The binder covers a patch of a bacterial DUF3291 domain-containing protein where several strands meet two loops and the edges of helices. Hydrophobic side chains lie among charged and polar ones across this surface.

Target: MSYISITGLKPKGIIGFFRFWRFAIPSFEQAKKAKGIQFCEVKRIQGHQCTLTVWESRDAMLDFMRSGVHLKAMKSFRRIATGRTFGYESESIPTWAEAFKLLQEKGKYY

Starting nanobody, numbered sequentially along its chain: QVQLVESGGGLVQAGGSLRLSCAASGISISFASMAWYRQDPGKQRALVARIFDDGTIIYDDSVKGRFTISRDNAKNTVHLQMNSLKPEDTAVYYCNAINSKSRERYWGQGTQVTVSS

Structure prediction before any mutation:
């Protein structure tokens, strides 16, 4: 059973926007090399910088989330963006419309 | 209709080589993540290698340095070059595709690889 992770970050102003991309690019490149990754895509939707990742398991996703680069990036994001995340088990990969709806309806702020 | 057809499996002695091929039809692999999985009897399929549409490659640790995944977009085919084969590489190997546009997942029927001592 695959694990779907949806994250959306809304940068806080112009300075937050530029600082966001400084951390987002390395984190996305790390995710594409992470053990257990099946699918990784980003899209900007209604001012949110959204990431959709699909993993072999929830444990694979958690191992990535605990990695040094990703962990440091998450600590920095709270100062420069508001964020929501939602994860669930599914063999079906959502479209961006479905993923954004799930994020809006069920996403947890952090 | 999307089809993935594996070929190139068979019996080989330890230390030998095999080249698996996966011919895709009904999708363009240029917009897909392509992978090889293996399945042992009674176990879940396990990733062997994946190549993303942008060319990023990942391997399971047990095959690094011995196996090479590659794609030929013009022929719509993905390959797995399997070198320095060991008896523990014996399994059914499956081609997998995830189409980035449709987000559909596809599996081939599998090809048997048997490595004798």
């Amino acid at each position: 059973m695959s694990y779907i992770s949806i994250t959306g970050l809304k940068p806080k102003g112009i300075i937050g926007f530029f600082r966001f991309w400084r951390f987002a690019i390395p984190s996305f490149e790390q995710a594409k090399k992470a053990k257990g990754i099946q699918f990784c895509e980003v899209k900007r939707i209604q001012g949110h910088q959204c990431t959709l990742t699909v993993w072999e398991s929830r444990d694979a996703m958690l191992d990535f989330m605990r990695s040094g680069v990703h962990l440091k990036a998450m600590k920095s994001f709270r100062r420069i963006a508001t964020g929501r995340t939602f994860g669930y088990e599914s063999e079906s990969i959502p479209t961006w419309a479905e993923a954004f709806k799930l994020l809006q309806e069920k996403g947890k702020y952090y | 209709q999307v089809q993935l057809v594996e070929s190139g499996g068979g019996l080989v002695q330890a230390g030998g080589s095999l080249r698996l091929s996966c011919a895709a039809s009904g999708i363009s692999i240029s917009f897909a993540s392509m992978a090889w999985y293996r399945q042992d009897p009674g176990k879940q399929r396990a990733l062997v290698a994946r190549i993303f549409d942008d060319g990023t490659i990942i391997y399971d640790d047990s095959v690094k340095g011995r196996f090479t995944i590659s794609r030929d977009n013009a022929k719509n085919t993905v390959h797995l070059q399997m070198n320095s084969l060991k008896p523990e590489d014996t399994a059914v190997y499956y081609c997998n595709a995830i189409n980035s546009k449709s987000r559909e997942r596809y599996w081939g029927q599998g090809t048997q690889v048997t490595v004798s001592s």

All structures and outcomes here come from computation and have not been verified by measurement. Each mutant is built on and compared with the incumbent, the best design so far.

Problem: The binder's Ser100, in CDR3, grazes target Phe39 and Glu41. What does Ser100Ala do?

Solution: Predicted affinity is about the same, and the starting design stays. Alanine makes the same light contacts, so the hydroxyl seems to add little.

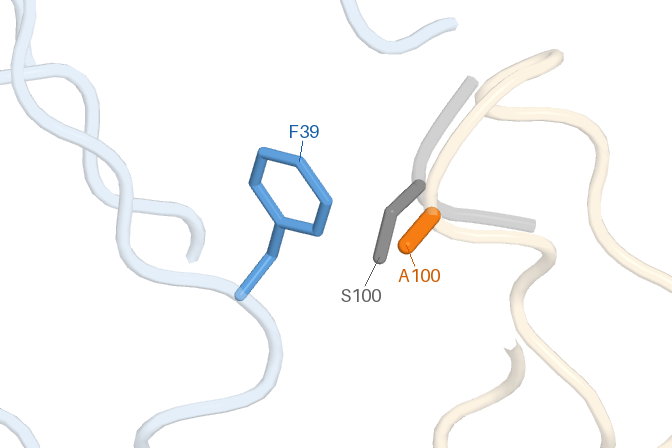
Ser100Ala beside target Phe39, with the old side chain gray, the new one orange and target residues blue. The close-ups each come from a single predicted structure, whose polar contacts are dashed; the text counts only contacts that most of the models share.

Problem: Arg105, in the binder's CDR3, hydrogen-bonds to target Ser2, Gln38 and the Glu91 backbone, forms a salt bridge with Glu91 and rests on Ile93. How does Arg105Phe fare?

Solution: Predicted affinity increases greatly, making this the incumbent. The ring lies against target Ser2, Val54, Glu91, Ser92 and Ile93, while the binder's Ser33, Tyr37 and Arg50 gain hydrogen bonds to target Gln38. Covering this partly nonpolar patch probably pays more than arginine's polar bonds, which compete with water.

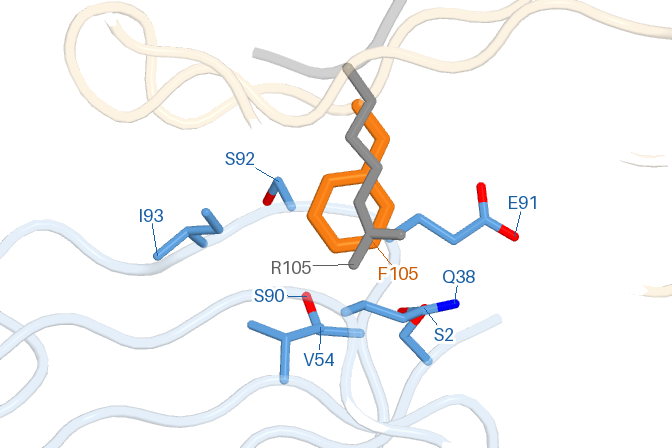
Arg105Phe among target Ser2, Gln38, Val54, Glu91 and Ile93.

Problem: The binder's Asp53, in CDR2, has no stable contact, and Glu104, in CDR3, only brushes target Ser92. What follows from Asp53Ile with Glu104Gln?

Solution: The pair comes out ahead in the prediction, and both mutations are kept. Ile53 just reaches target Phe39, and Gln104 still brushes Ser92. Shedding negative charge near a target patch with several glutamates may help, but the credit cannot be divided.

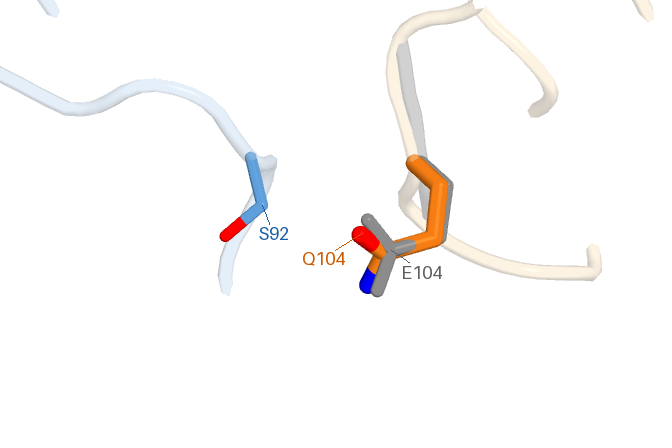
Glu104Gln next to target Ser92.

Problem: The binder's Arg103, in CDR3, forms a salt bridge with target Glu41, leans on Ile93 and hydrogen-bonds to the backbone of Ile93 and Pro94. Phe105 covers the patch around target Val54. What about Arg103Lys with Phe105His?

Solution: Predicted affinity is far lower, and no reliable binding arrangement emerges. Both replacements resemble the originals, but lysine has fewer hydrogen-bond donors and histidine is more polar. Either could be responsible.

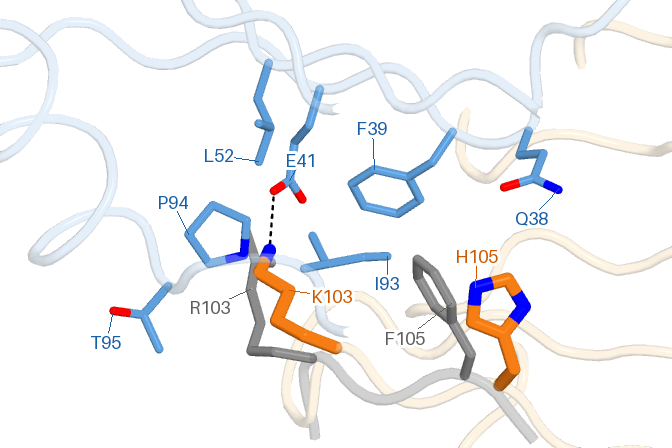
Arg103Lys and Phe105His, with target Glu41, Ile93 and Pro94.

Problem: The binder's Arg103 links target Glu41 to the loop holding Ile93 and Pro94. What does Arg103Lys do alone?

Solution: The modelled interaction gets much weaker. Lysine keeps the salt bridge and touches target Ile93 and Thr95, but the backbone hydrogen bonds vanish, as do the bonds from binder Tyr37 to target Gln38 and Glu56. Charge alone seems insufficient: arginine's broad guanidinium group can hold the acid and the loop together.

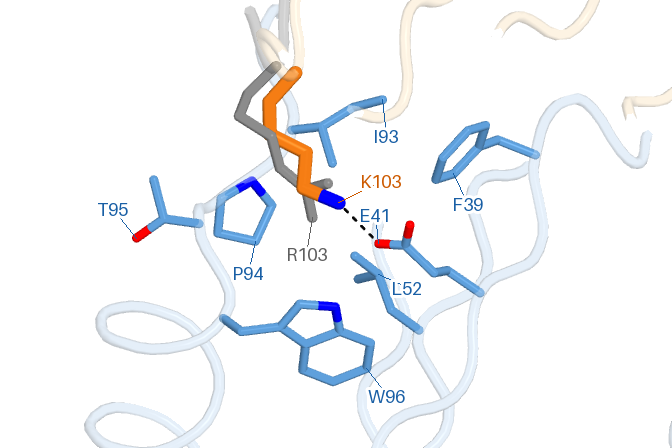
Arg103Lys near target Glu41, Ile93, Pro94 and Thr95.

Problem: The binder's Phe105 sits against target Ser2, Val54 and Glu91 through Ile93. Where does Phe105Gln land?

Solution: It comes out behind in the prediction. Glutamine offers a hydrogen bond to target Ser2, which apparently cannot replace the ring's broad contact.

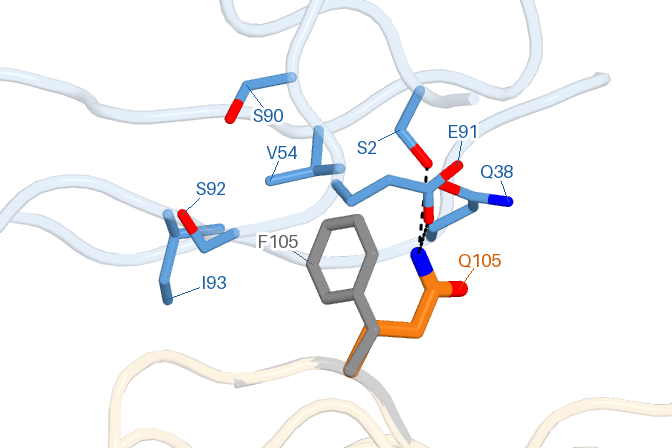
Phe105Gln with target Ser2, Val54 and Ile93.

Problem: In the binder, Phe52 of CDR2 rests on target Ile37 and Gln38, and Ile98 of CDR3 on Gln38, Phe39 and Ile93. What happens with Phe52Tyr and Ile98Asp?

Solution: Predicted affinity decreases sharply, and the complex has no dependable placement. Burying a carboxylate between hydrophobic side chains is a plausible cost, though the tyrosine may contribute too.

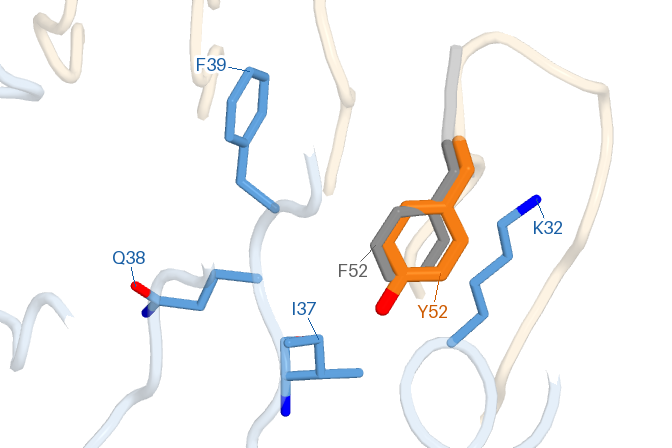
Phe52Tyr, overlaid on the earlier design's pose, near target Lys32, Ile37 and Gln38.

Problem: The binder's Asp54, in CDR2, forms a salt bridge with target Lys32, while Phe105 lies on Val54 and its neighbors. What is the effect of Asp54Tyr with Phe105Asp?

Solution: Together they are predicted to impair binding severely, leaving no trustworthy pose. One removes a charge pair and the other would put an acid near target Glu91, so both are suspects.

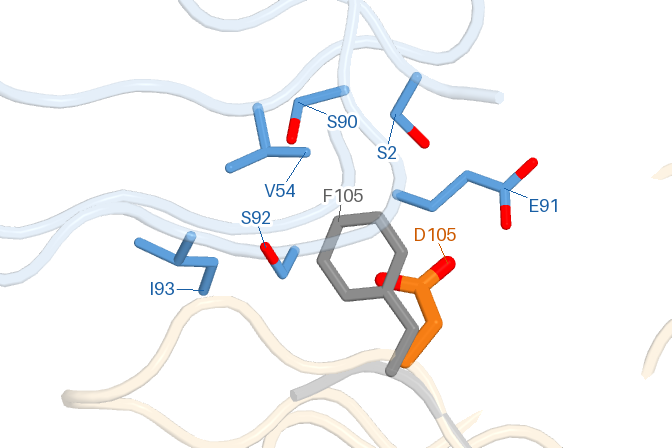
Phe105Asp, overlaid on the earlier design's pose, with target Val54, Glu91 and Ile93.

Problem: The binder's Phe52 contacts target Ile37 and Gln38. How does Phe52Tyr do by itself?

Solution: Predicted affinity is lower. Tyrosine shifts to target Lys32 and hydrogen-bonds to its backbone, and binder Thr56 also bonds to that lysine. However, binder Tyr37 loses its bond to target Gln38 and its packing against Glu56. The longer side chain may nudge the nanobody out of its seat.

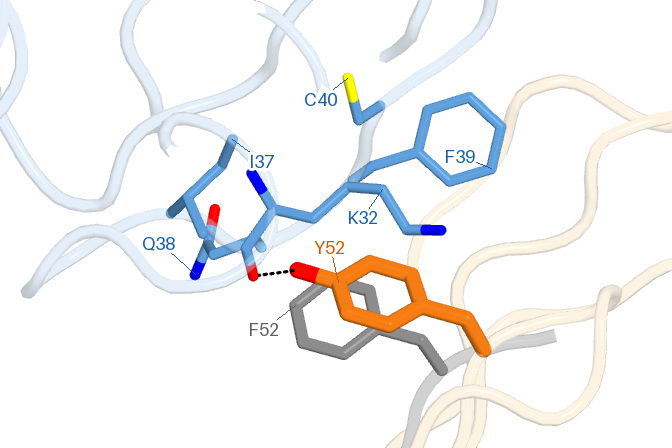
Phe52Tyr beside target Lys32, Ile37 and Gln38.

Problem: The binder's Ile29, in CDR1, makes no lasting contact with the target. What comes of Ile29Val?

Solution: Predicted affinity barely moves, and the incumbent stays. Valine is also out of contact, which probably explains why losing a methyl group matters little.

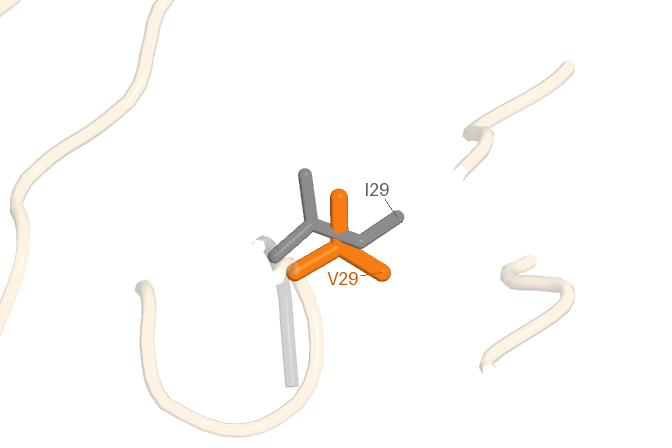
Ile29Val, with no target residue close enough to draw.

Problem: The binder's Phe52 lies on target Ile37 and Gln38, and Asp54 pairs with Lys32. How do Phe52Arg and Asp54Ile compare?

Solution: The modelled interaction gets weaker. Both new residues touch target Lys32, and Arg52 bonds to its backbone. The salt bridge is gone, along with the bond from binder Arg50 to the target's Gln38 backbone. Trading a negative charge for a positive one beside a lysine is likely unfavorable, though the mutations' separate effects are unknown.

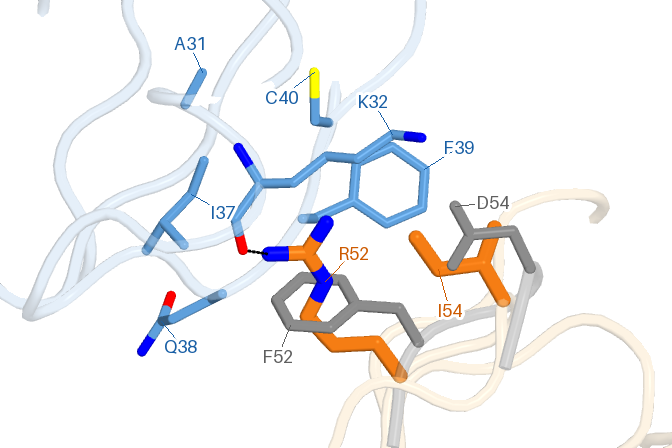
Phe52Arg and Asp54Ile around target Lys32, Ile37 and Gln38.

Problem: The binder's Phe52 meets target Ile37 and Gln38, and Arg103 holds Glu41, Ile93 and Pro94. What does Phe52Tyr with Arg103Tyr give?

Solution: This mutant falls far behind in the prediction, without a convincing docked structure. Phe52Tyr was already unfavorable, and losing the salt bridge at 103 probably deepens the loss.

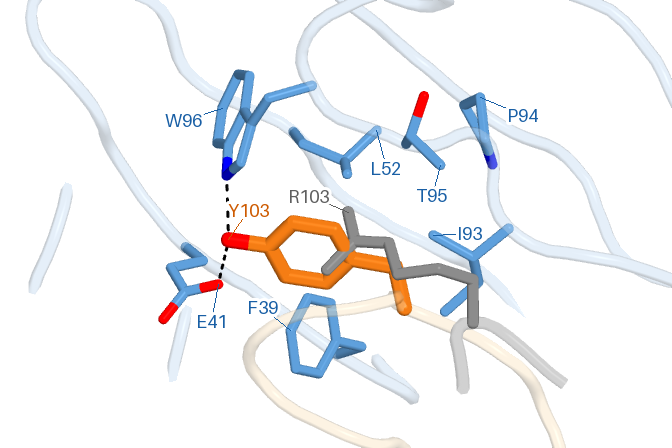
Arg103Tyr near target Glu41, Ile93 and Pro94.

Problem: The binder's Phe31, in CDR1, has no consistent target contact, whereas Phe105 covers target Val54 and Ile93. What results from Phe31Tyr with Phe105Arg?

Solution: Predicted affinity decreases steeply. Tyr31 stays out of contact. Arg105 recovers its original polar bonds, but binder Tyr37 lets go of target Gln38 and Glu56. Since this reverses the earlier gain from Arg105Phe, position 105 is the likelier cause.

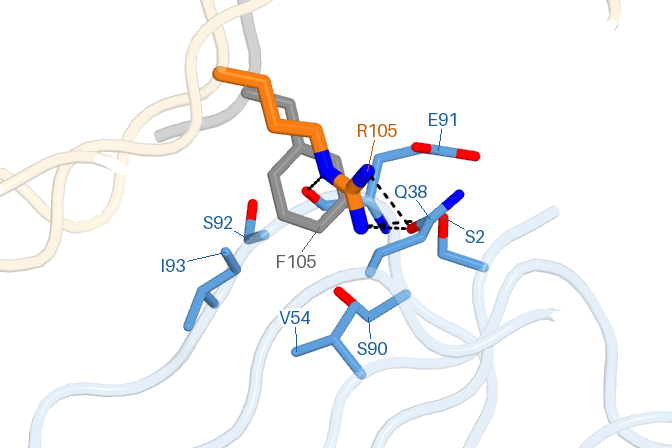
Phe105Arg with target Ser2, Gln38 and Glu91.

Problem: The binder's Asp54 pairs with target Lys32, and Phe105 spans Ser2, Val54 and Glu91 through Ile93. What about Asp54Trp with Phe105Trp?

Solution: Predicted affinity is much lower. Trp54 lies against target Lys32 and Cys40 without the salt bridge, and Trp105 touches the same residues as phenylalanine. Binder Tyr37 loses target Glu56, and binder Arg50 its backbone bond to Gln38. The added bulk may pry the interface apart, but neither tryptophan can be singled out.

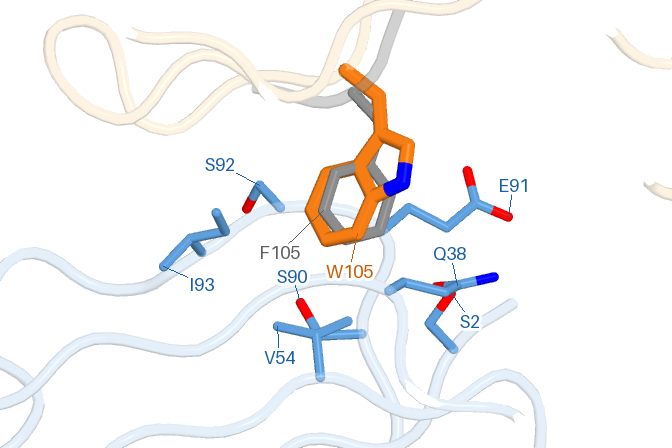
Phe105Trp among target Ser2, Val54, Glu91 and Ile93.

Problem: The binder's Arg103 combines packing against target Ile93 with polar bonds to Glu41 and the loop backbone. How does Arg103Met fare?

Solution: The mutation is predicted to impair binding heavily, and no well-defined pose is found. Methionine is long and flexible but has neither charge nor side-chain donors, suggesting again that arginine's tip matters.

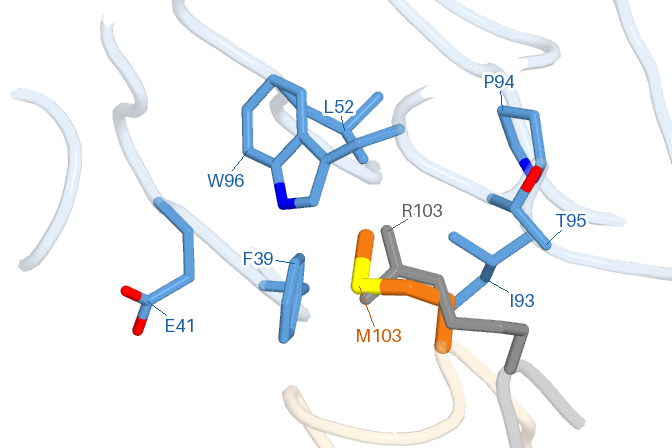
Arg103Met near target Glu41, Ile93 and Pro94.

Problem: In the binder's CDR2, Phe52 rests on target Ile37 and Gln38, and Ile58 skims Lys32 and Ile37. What do Phe52Leu and Ile58Ser do?

Solution: Predicted affinity increases, and this becomes the incumbent. Leu52 settles against target Lys32, and Ser58 makes no regular contact. Binder Ile53 now packs against target Phe39, and Thr56 against Lys32. Smaller side chains may let CDR2 sit closer, although neither mutation was tried alone.

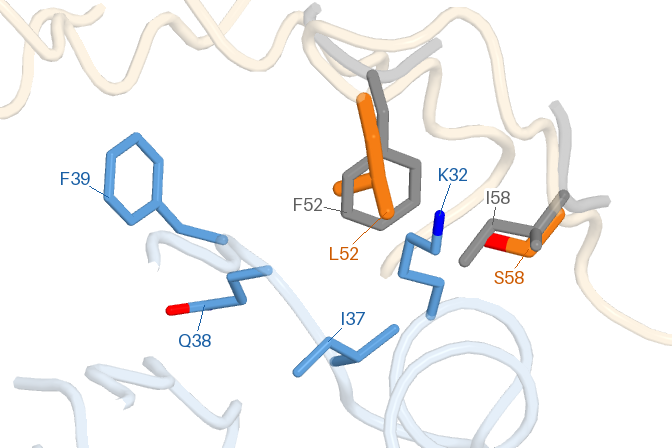
Phe52Leu and Ile58Ser near target Lys32, Ile37, Gln38 and Phe39.

This last mutant is the best overall, carrying Phe52Leu, Asp53Ile, Ile58Ser, Glu104Gln and Arg105Phe. Its predicted affinity is far higher than the starting nanobody's, and its interface is modelled with confidence.

Final nanobody: QVQLVESGGGLVQAGGSLRLSCAASGISISFASMAWYRQDPGKQRALVARILIDGTISYDDSVKGRFTISRDNAKNTVHLQMNSLKPEDTAVYYCNAINSKSRQFYWGQGTQVTVSS

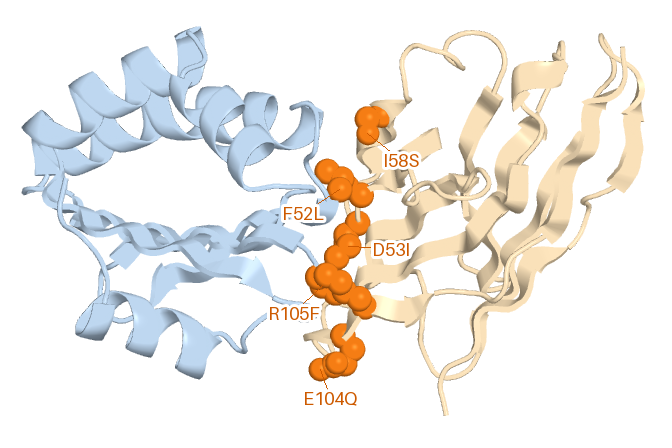
The final complex, with the target pale blue, the binder pale orange and side chains that differ from the start as orange spheres.

The predictions most clearly favor two CDR3 residues: arginine at 103, joining target Glu41 to the backbone around Ile93 and Pro94, and phenylalanine at 105, covering the patch between target Ser2 and Ile93. They argue against even lysine at 103, and against polar side chains at 105.

With less direct evidence, they favor hydrophobic side chains at binder positions 53 and 98 against target Phe39, an acid at 54 facing target Lys32, and compact residues at 52 and 58. Binder Ser33, Tyr37 and Arg50 supply hydrogen bonds to target Gln38, with Tyr37 also holding Glu56. Changes that disturb those bonds are best avoided, as are tyrosine at 52 and paired tryptophans at 54 and 105.